# Nanobody substitutions against a Serratia ANR family transcriptional regulator

Target, an ANR family transcriptional regulator from Serratia: MSTLSDETPLDMSDALTPQARLRAVMQQAAQFERDGLFDDATLCWQRGAELSARENERHWCEARALLCQKRGLRGDDVYTR

Starting nanobody, numbered sequentially along the chain: QVQLQESGGGLEQAGDSLRLSCAASGLKSSNPVIGWFRQAPGKEREFVAYISWSSGSTYYTNSVKGRFTISRDNAKNTVYLQMNSLKPEDTAVYYCARILLPVPGVGVGDAAYWGQGTQVTVSS

The two are predicted to dock like this:
Amino acid sequence: MSTLSDETPLDMSDALTPQARLRAVMQQAAQFERDGLFDDATLCWQRGAELSARENERHWCEARALLCQKRGLRGDDVYTR
Amino acid sequence: QVQLQESGGGLEQAGDSLRLSCAASGLKSSNPVIGWFRQAPGKEREFVAYISWSSGSTYYTNSVKGRFTISRDNAKNTVYLQMNSLKPEDTAVYYCARILLPVPGVGVGDAAYWGQGTQVTVSS
Repeated sequence: MSTLSDETPLDMSDALTPQARLRAVMQQAAQFERDGLFDDATLCWQRGAELSARENERHWCEARALLCQKRGLRGDDVYTR
Repeated sequence: QVQLQESGGGLEQAGDSLRLSCAASGLKSSNPVIGWFRQAPGKEREFVAYISWSSGSTYYTNSVKGRFTISRDNAKNTVYLQMNSLKPEDTAVYYCARILLPVPGVGVGDAAYWGQGTQVTVSS
């Protein structure tokens, strides 16, 4: 049997499970937050809330989205317009 | 604000080629992922292709692999979709968008900052 490490990377025919997708969304949102891209982080956290099956996960995503939204409104982003 | 504007749609015959453009402004990320979706009449909007700004990596839905090529001109802040060997089933409104979550199974919920769309019609 092949190990899990044998799968081809980035095969668009292999959809993520709902749980893996939520984890990926949260990781991406956190990365946007760490990069100071608070508008992007806000949208990505909101997506996480939409994908959450559990109330605590949804609440966490919503709380992070609000915090990022406030930081974006304060102009804390590292990029300029 | 981030604004994405599509252009280049039109009426083509099966087997023809067409090039769509997506002009981007206000991109706040230095490494965005930009992609194309399409919506055929009576169908849900579906993913077509995306390109990573930094790496140049591209990804395509299976139905367009080998026929469509996504590319980017950094100097013009423009993403292109070259559509070759067009088929009637490629008929749709084509939208460009910022892909926030570029993973397998990327869908409309993973994208943002949608353009207004450009109509592509392919007759047999």

All structures, and all verdicts on whether binding rises, falls or holds, are computed rather than measured.

## CDR3 and the target's charged residues

Problem 1. Is changing binder Arg98 to Gly and Gly109 to Val deleterious to predicted binding?

Solution. Yes, severely, so the starting design remains the template, the best design so far. In its CDR3 loop, Arg98 forms a salt bridge with target Asp40, and the Gly109 backbone hydrogen-bonds to target Arg47. The variant cannot be placed reliably, leaving the cause open.

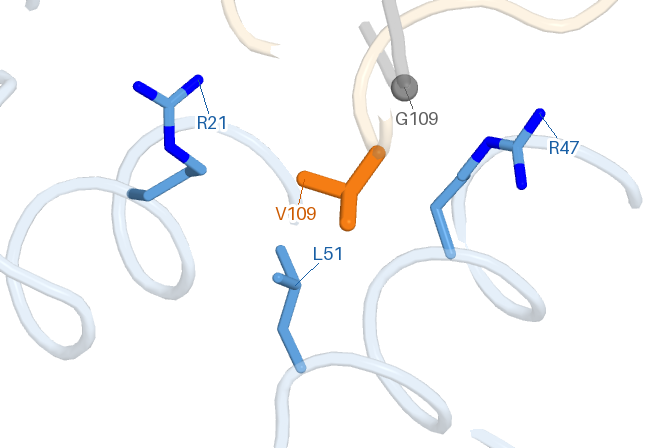
Gly109 to Val near target Arg21, Arg47 and Leu51, with old side chains gray, new ones orange and target residues blue. The close-ups each come from a single predicted structure, whose polar contacts are dashed; the text follows the consensus of the predictions, so the two can differ.

Problem 2. How does Leu100 to Asn with Gly109 to Arg stack up against the template?

Solution. Far behind in predicted binding. Leu100 rests against target Phe32, Asp40 and Leu43. No dependable pose emerges, but Asn sacrifices hydrophobic surface, and a new Arg might repel target Arg47.

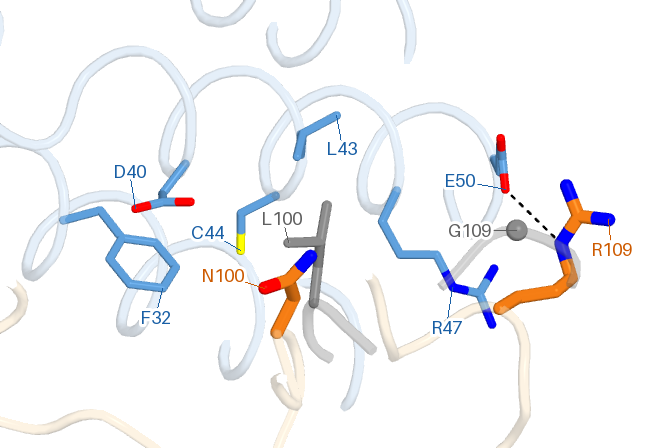
Leu100 to Asn and Gly109 to Arg, with target Phe32, Asp40, Leu43 and Arg47.

Problem 3. Does Gly109 to Thr with Asp110 to Tyr loosen the modelled hold?

Solution. Yes, it does. Thr109 loses the backbone bond to target Arg47. Tyr110 lies against target Leu43, Cys44 and Arg47, giving up Asp110's salt bridges to Arg21 and Arg47. The binder shifts, losing its Val103 contact with target Leu16 and its Pro104 bond to Arg21. Aromatic packing seems poor compensation.

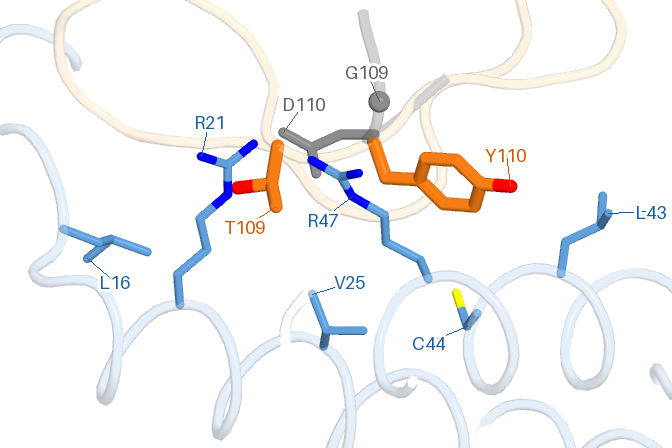
Asp110 to Tyr and Gly109 to Thr, with target Arg21, Leu43, Cys44 and Arg47.

## The outer loops and the flanks of CDR3

Problem 4. Is Lys28 to Asn with Tyr59 to Lys expected to harm binding?

Solution. Yes. In CDR1, Asn28 trades a salt bridge with target Asp39 for contact with Leu37 and Tyr79 and a hydrogen bond to Asp77. In CDR2, Lys59 loses the tyrosine's contact with target Leu10. The pose moves, and either loss could matter.

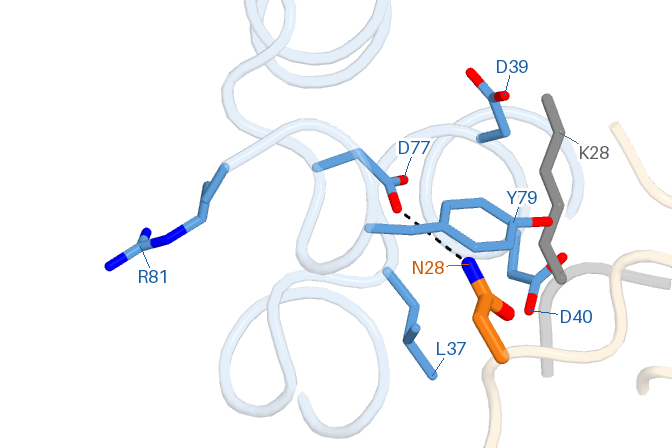
Lys28 to Asn, with target Leu37, Asp39, Asp77 and Tyr79.

Problem 5. Where does Pro104 to Ile with Tyr113 to Ala stand against the template?

Solution. Far behind in the predictions, with no credible pose. Pro104's backbone bonds to target Arg21, and its ring may brace the loop. Tyr113 hydrogen-bonds to target Asp40 and covers Leu43, which Ala's methyl group could hardly do.

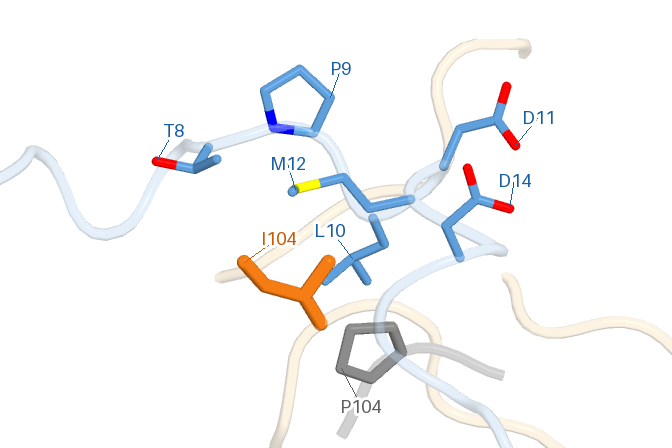
Pro104 to Ile, with target Leu10, Asp11, Met12 and Asp14.

Problem 6. Does Val103 to Met with Ala112 to Leu weaken the predicted grip?

Solution. No, it firms it, and this variant becomes the template. Met103 lies along target Arg21, whereas Val touched Leu16. Ala112 only grazed target Leu43, but Leu reaches both Leu43 and Phe32. The binder resettles: Leu100 moves from target Phe32 and Asp40 to Cys44 and Arg47, and Lys28 releases Asp39. Fuller hydrophobic coverage is a plausible reason, though the credit cannot be divided.

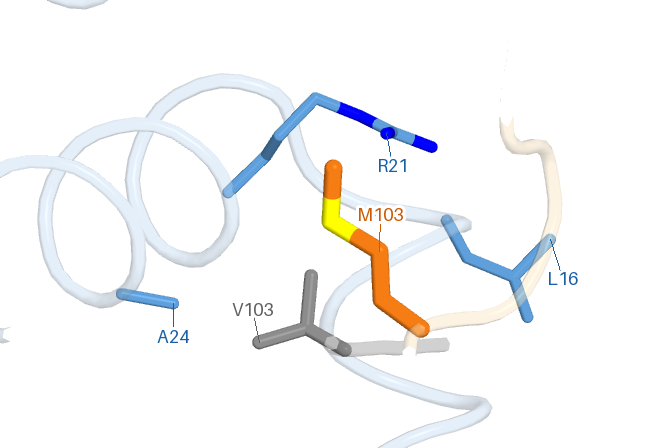
Val103 to Met, with target Leu16, Arg21 and Ala24.

Problem 7. Is Arg98 to His with Pro104 to Glu deleterious to computed binding?

Solution. Yes, strongly. The pose shifts, and His98 makes no replacement for the salt bridge to target Asp40. Pro104 touches target Met12 and bonds to Arg21, whereas Glu merely brushes Leu16. A flexible, charged residue may unsettle this part of the loop.

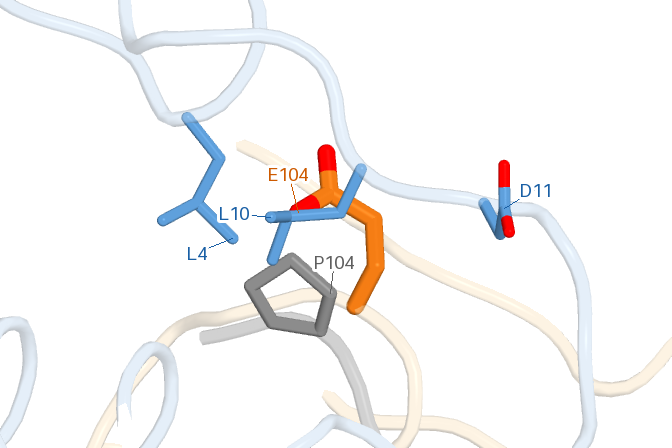
Pro104 to Glu, with the old binder laid onto the new pose, near target Leu4, Leu10 and Asp11.

Problem 8. How does Ser57 to Asn with Gly109 to Leu compare with the template?

Solution. Its predicted binding is much poorer, and its placement uncertain. Ser57 in CDR2 hydrogen-bonds to target Glu7. Every Gly109 replacement so far belongs to a losing pair, suggesting that the backbone's approach to target Arg47 leaves little room for a side chain.

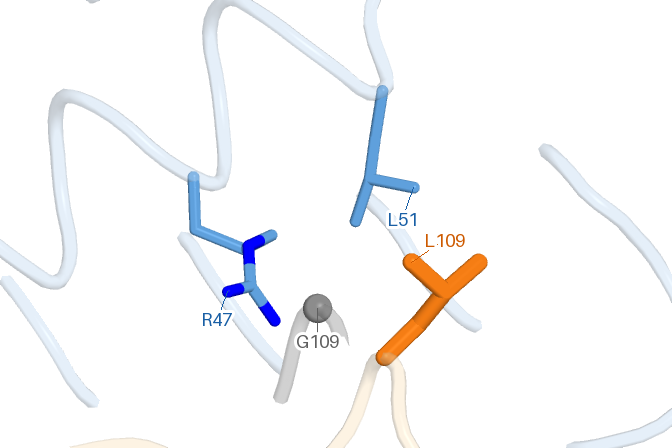
Gly109 to Leu, with target Arg47 and Leu51.

## Around binder positions 100 and 110

Problem 9. Does Ser29 to Gln with Leu100 to Val reduce the modelled hold?

Solution. Yes. Gln29 gains a contact with target Phe32, but of Leu100's partners, target Val25, Cys44 and Arg47, the shorter Val keeps only Cys44. Binder Leu101 also leaves target Gln28. These losses apparently outweigh the gain.

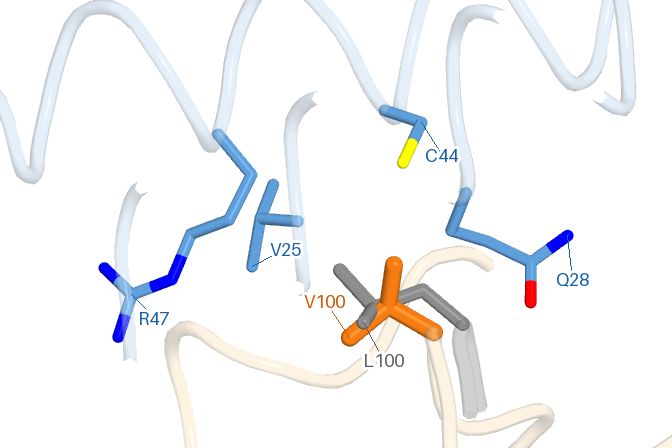
Leu100 to Val, with target Val25, Gln28, Cys44 and Arg47.

Problem 10. Is Leu100 to Asp with Asp110 to Glu predicted to be deleterious?

Solution. Yes, severely, and no trustworthy pose results. Asp100 would bring a charge to the nonpolar surface of target Val25 and Cys44. Glu110 keeps its charge, but its extra length might misalign the salt bridge to target Arg47.

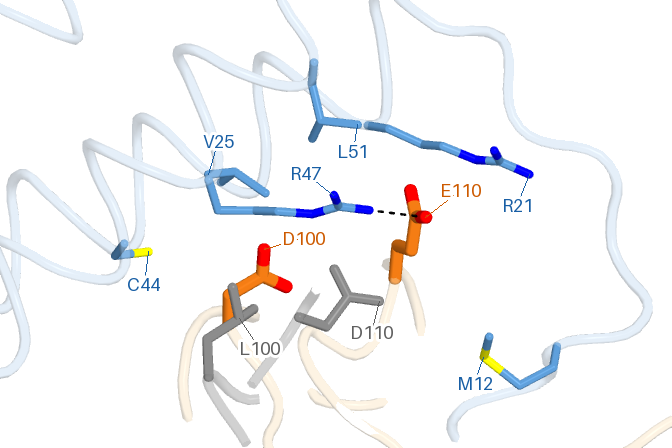
Leu100 to Asp and Asp110 to Glu, with target Arg21, Val25, Cys44 and Arg47.

Problem 11. How does Leu100 to Ser with Tyr113 to Asn stack up?

Solution. Roughly level in predicted binding, so the template stays. Ser100 only skims target Gln28, Phe32 and Cys44, Asn113 lets go of Asp40 and Leu43, and Gly109 loses its bond to Arg47. In the shifted pose, however, the Lys28 and Gly105 backbones bond to target Tyr79 and Arg21 respectively, and Leu101 meets Val25. These gains may compensate, so neither Leu100 nor Tyr113 looks indispensable.

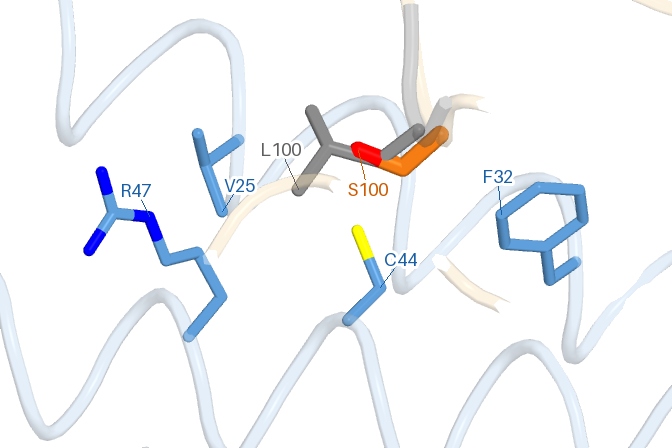
Leu100 to Ser, with target Val25, Phe32, Cys44 and Arg47.

Problem 12. Does Pro104 to Asp with Asp110 to Leu loosen the expected grip?

Solution. Yes, greatly. The model cannot settle on a pose. Leu110 has no charge to pair with target Arg47, and an acid at 104 probably cannot stand in for proline's ring against target Met12.

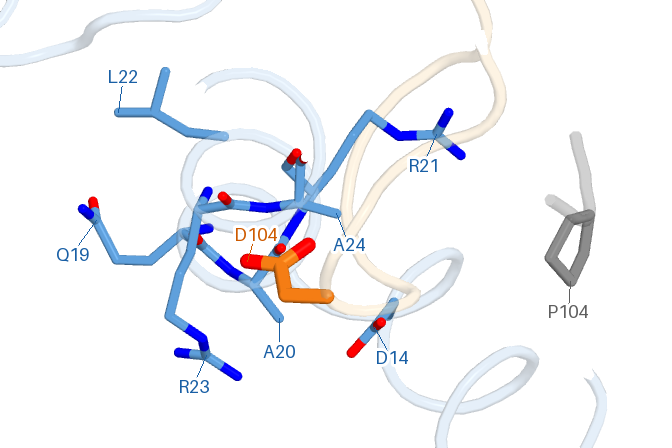
Pro104 to Asp, with the variant laid onto the earlier design's pose, near target Asp14, Ala20 and Arg21.

## CDR2 and the CDR3 packing residues

Problem 13. Is Ser55 to His with Ser57 to Lys harmful to modelled binding?

Solution. No, it is about neutral, and the template is kept. Ser55 grazes target Glu7, and Ser57 hydrogen-bonds to it. After a shift, both new side chains rest against target Asp6. This acidic stretch near the target's N-terminus seems to allow alternative contacts.

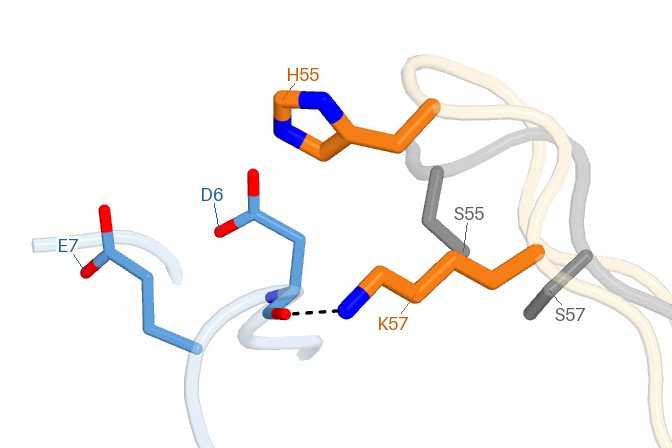
Ser55 to His and Ser57 to Lys, with target Asp6 and Glu7.

Problem 14. How does Ser57 to Gly with Tyr113 to His fare against the template?

Solution. It is predicted to fall far behind. As the pose moves, Gly57 loses the bond to target Glu7 and just brushes Pro9, while His113 loses Asp40 and scarcely reaches Leu43. Steps 11 and 13 tolerate changes at these positions, so the lost contacts do not fully explain the drop.

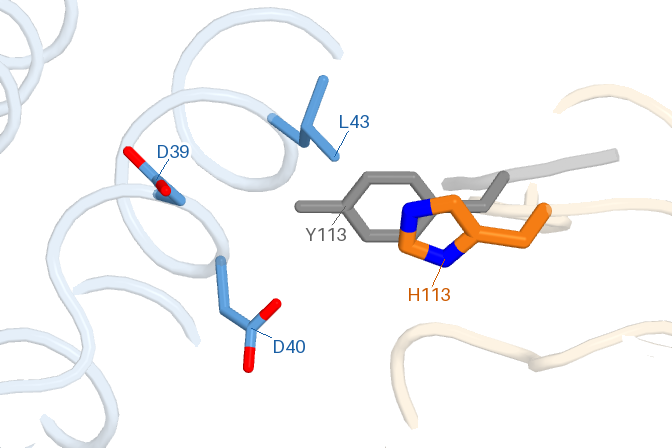
Tyr113 to His, with target Asp39, Asp40 and Leu43.

Problem 15. Does Ser55 to Asp with Leu101 to Ile weaken the computed hold?

Solution. Yes, sharply. Asp55 finds no lasting partner and may be repelled by target Asp6 and Glu7. Leu101 sits on target Ala24 and Gln28, but Ile moves to Val25, Cys44 and Arg47, the patch that Leu100 now vacates for Leu43. Leu112 loses target Phe32, and Lys28 regains Asp39. Branching nearer the backbone may disturb the loop's fit.

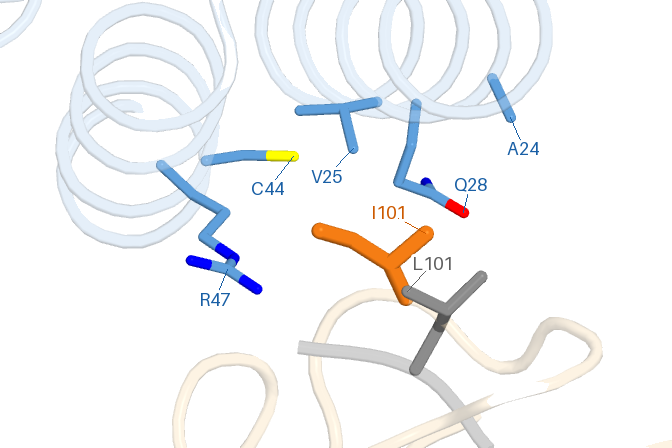
Leu101 to Ile, with target Ala24, Val25, Gln28, Cys44 and Arg47.

Problem 16. Is Leu101 to Asn with Pro104 to Leu deleterious in the predictions?

Solution. Yes, severely, with no reliable placement. Asn101 offers a polar amide where Leu covers the target helix at Ala24 and Gln28. Leu104 remains hydrophobic but lacks proline's backbone constraint, so both shape and polarity may contribute.

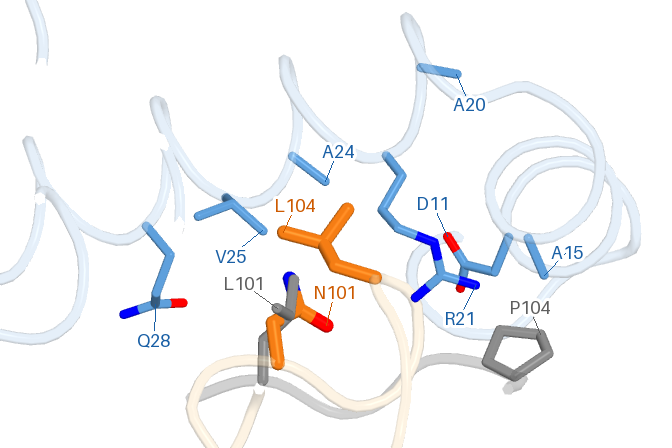
Pro104 to Leu and Leu101 to Asn, with the variant laid onto the earlier design's pose, near target Arg21, Ala24 and Gln28.

## The base of CDR3 and the Arg47 contact

Problem 17. How does Arg98 to Lys with Leu112 to Asn compare with the template?

Solution. Far behind in predicted binding, and without a convincing pose. Lys keeps the charge that pairs with target Asp40, whereas Asn112 removes the hydrophobic cover over target Phe32 and Leu43. That makes Asn the likelier cause, though it is not tested alone.

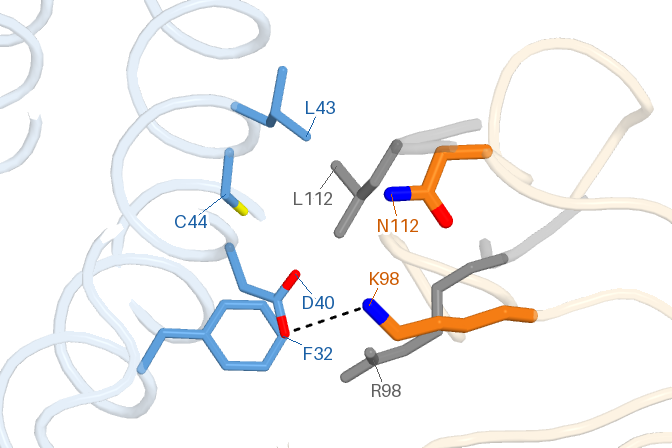
Leu112 to Asn and Arg98 to Lys, with target Phe32, Asp40 and Leu43.

Problem 18. Does Ser30 to Lys with Arg98 to Ser reduce the predicted hold?

Solution. No, the hold becomes firmer, and this is the new template. Position 30 in CDR1 has no stable target contact before or after, and Ser98 gives up the salt bridge to target Asp40. The contacts do not explain the gain. The bridge is evidently dispensable here, so its loss alone is a doubtful explanation for steps 1 and 7.

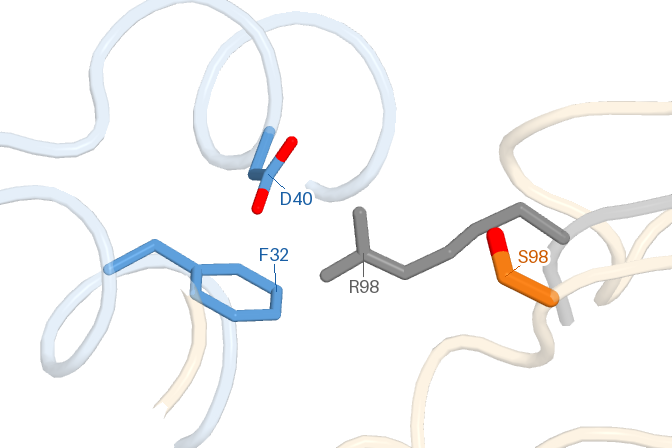
Arg98 to Ser, with target Phe32 and Asp40.

Problem 19. Is Tyr59 to Trp with Asp110 to Gln expected to damage binding?

Solution. Yes, greatly, and the variant's position is unresolved. Tyr59 has no persistent target contact in this template, while Asp110 pairs with target Arg47. Losing that charge is the simpler explanation, although Trp's bulk could also matter.

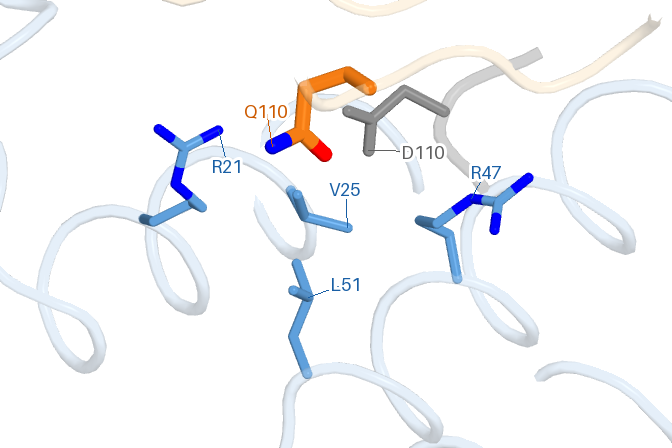
Asp110 to Gln, with target Arg21, Val25, Arg47 and Leu51.

## What the target asks of a binder

The best design comes from step 18 and carries Ser30 to Lys, Arg98 to Ser, Val103 to Met and Ala112 to Leu. It is predicted to bind better than the start, with a confidently modelled interface.

Final sequence: QVQLQESGGGLEQAGDSLRLSCAASGLKSKNPVIGWFRQAPGKEREFVAYISWSSGSTYYTNSVKGRFTISRDNAKNTVYLQMNSLKPEDTAVYYCASILLPMPGVGVGDALYWGQGTQVTVSS

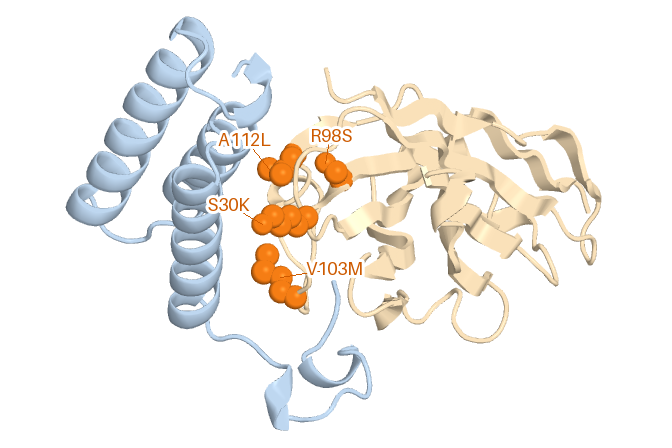
The final complex, with the target pale blue, the binder pale orange and side chains that differ from the start as orange spheres.

The predictions favor a hydrophobic CDR3 spread across the target's helices: Leu100 on target Val25, Cys44 and Arg47, Leu101 on Ala24 and Gln28, Met103 on Leu16 and Arg21, and Leu112 on Phe32 and Leu43. Binder Tyr113 adds contact with target Leu43 and a hydrogen bond to Asp40, and Lys28 at the edge meets target Leu37 and Tyr79 and pairs with Asp77.

They also favor Pro104, whose backbone bonds to target Arg21, and Gly109 and Asp110, which engage target Arg47. Every variant altering one of these, or Leu101, fares worse, though always with a second substitution present. Positions 55, 57, 100 and 113 tolerate particular pairs of changes, and position 98 need not be charged. On this evidence, avoid side chains at 109, anything but a short acid at 110, loss of proline at 104, polar residues at 101 or 112, and a charge at 100.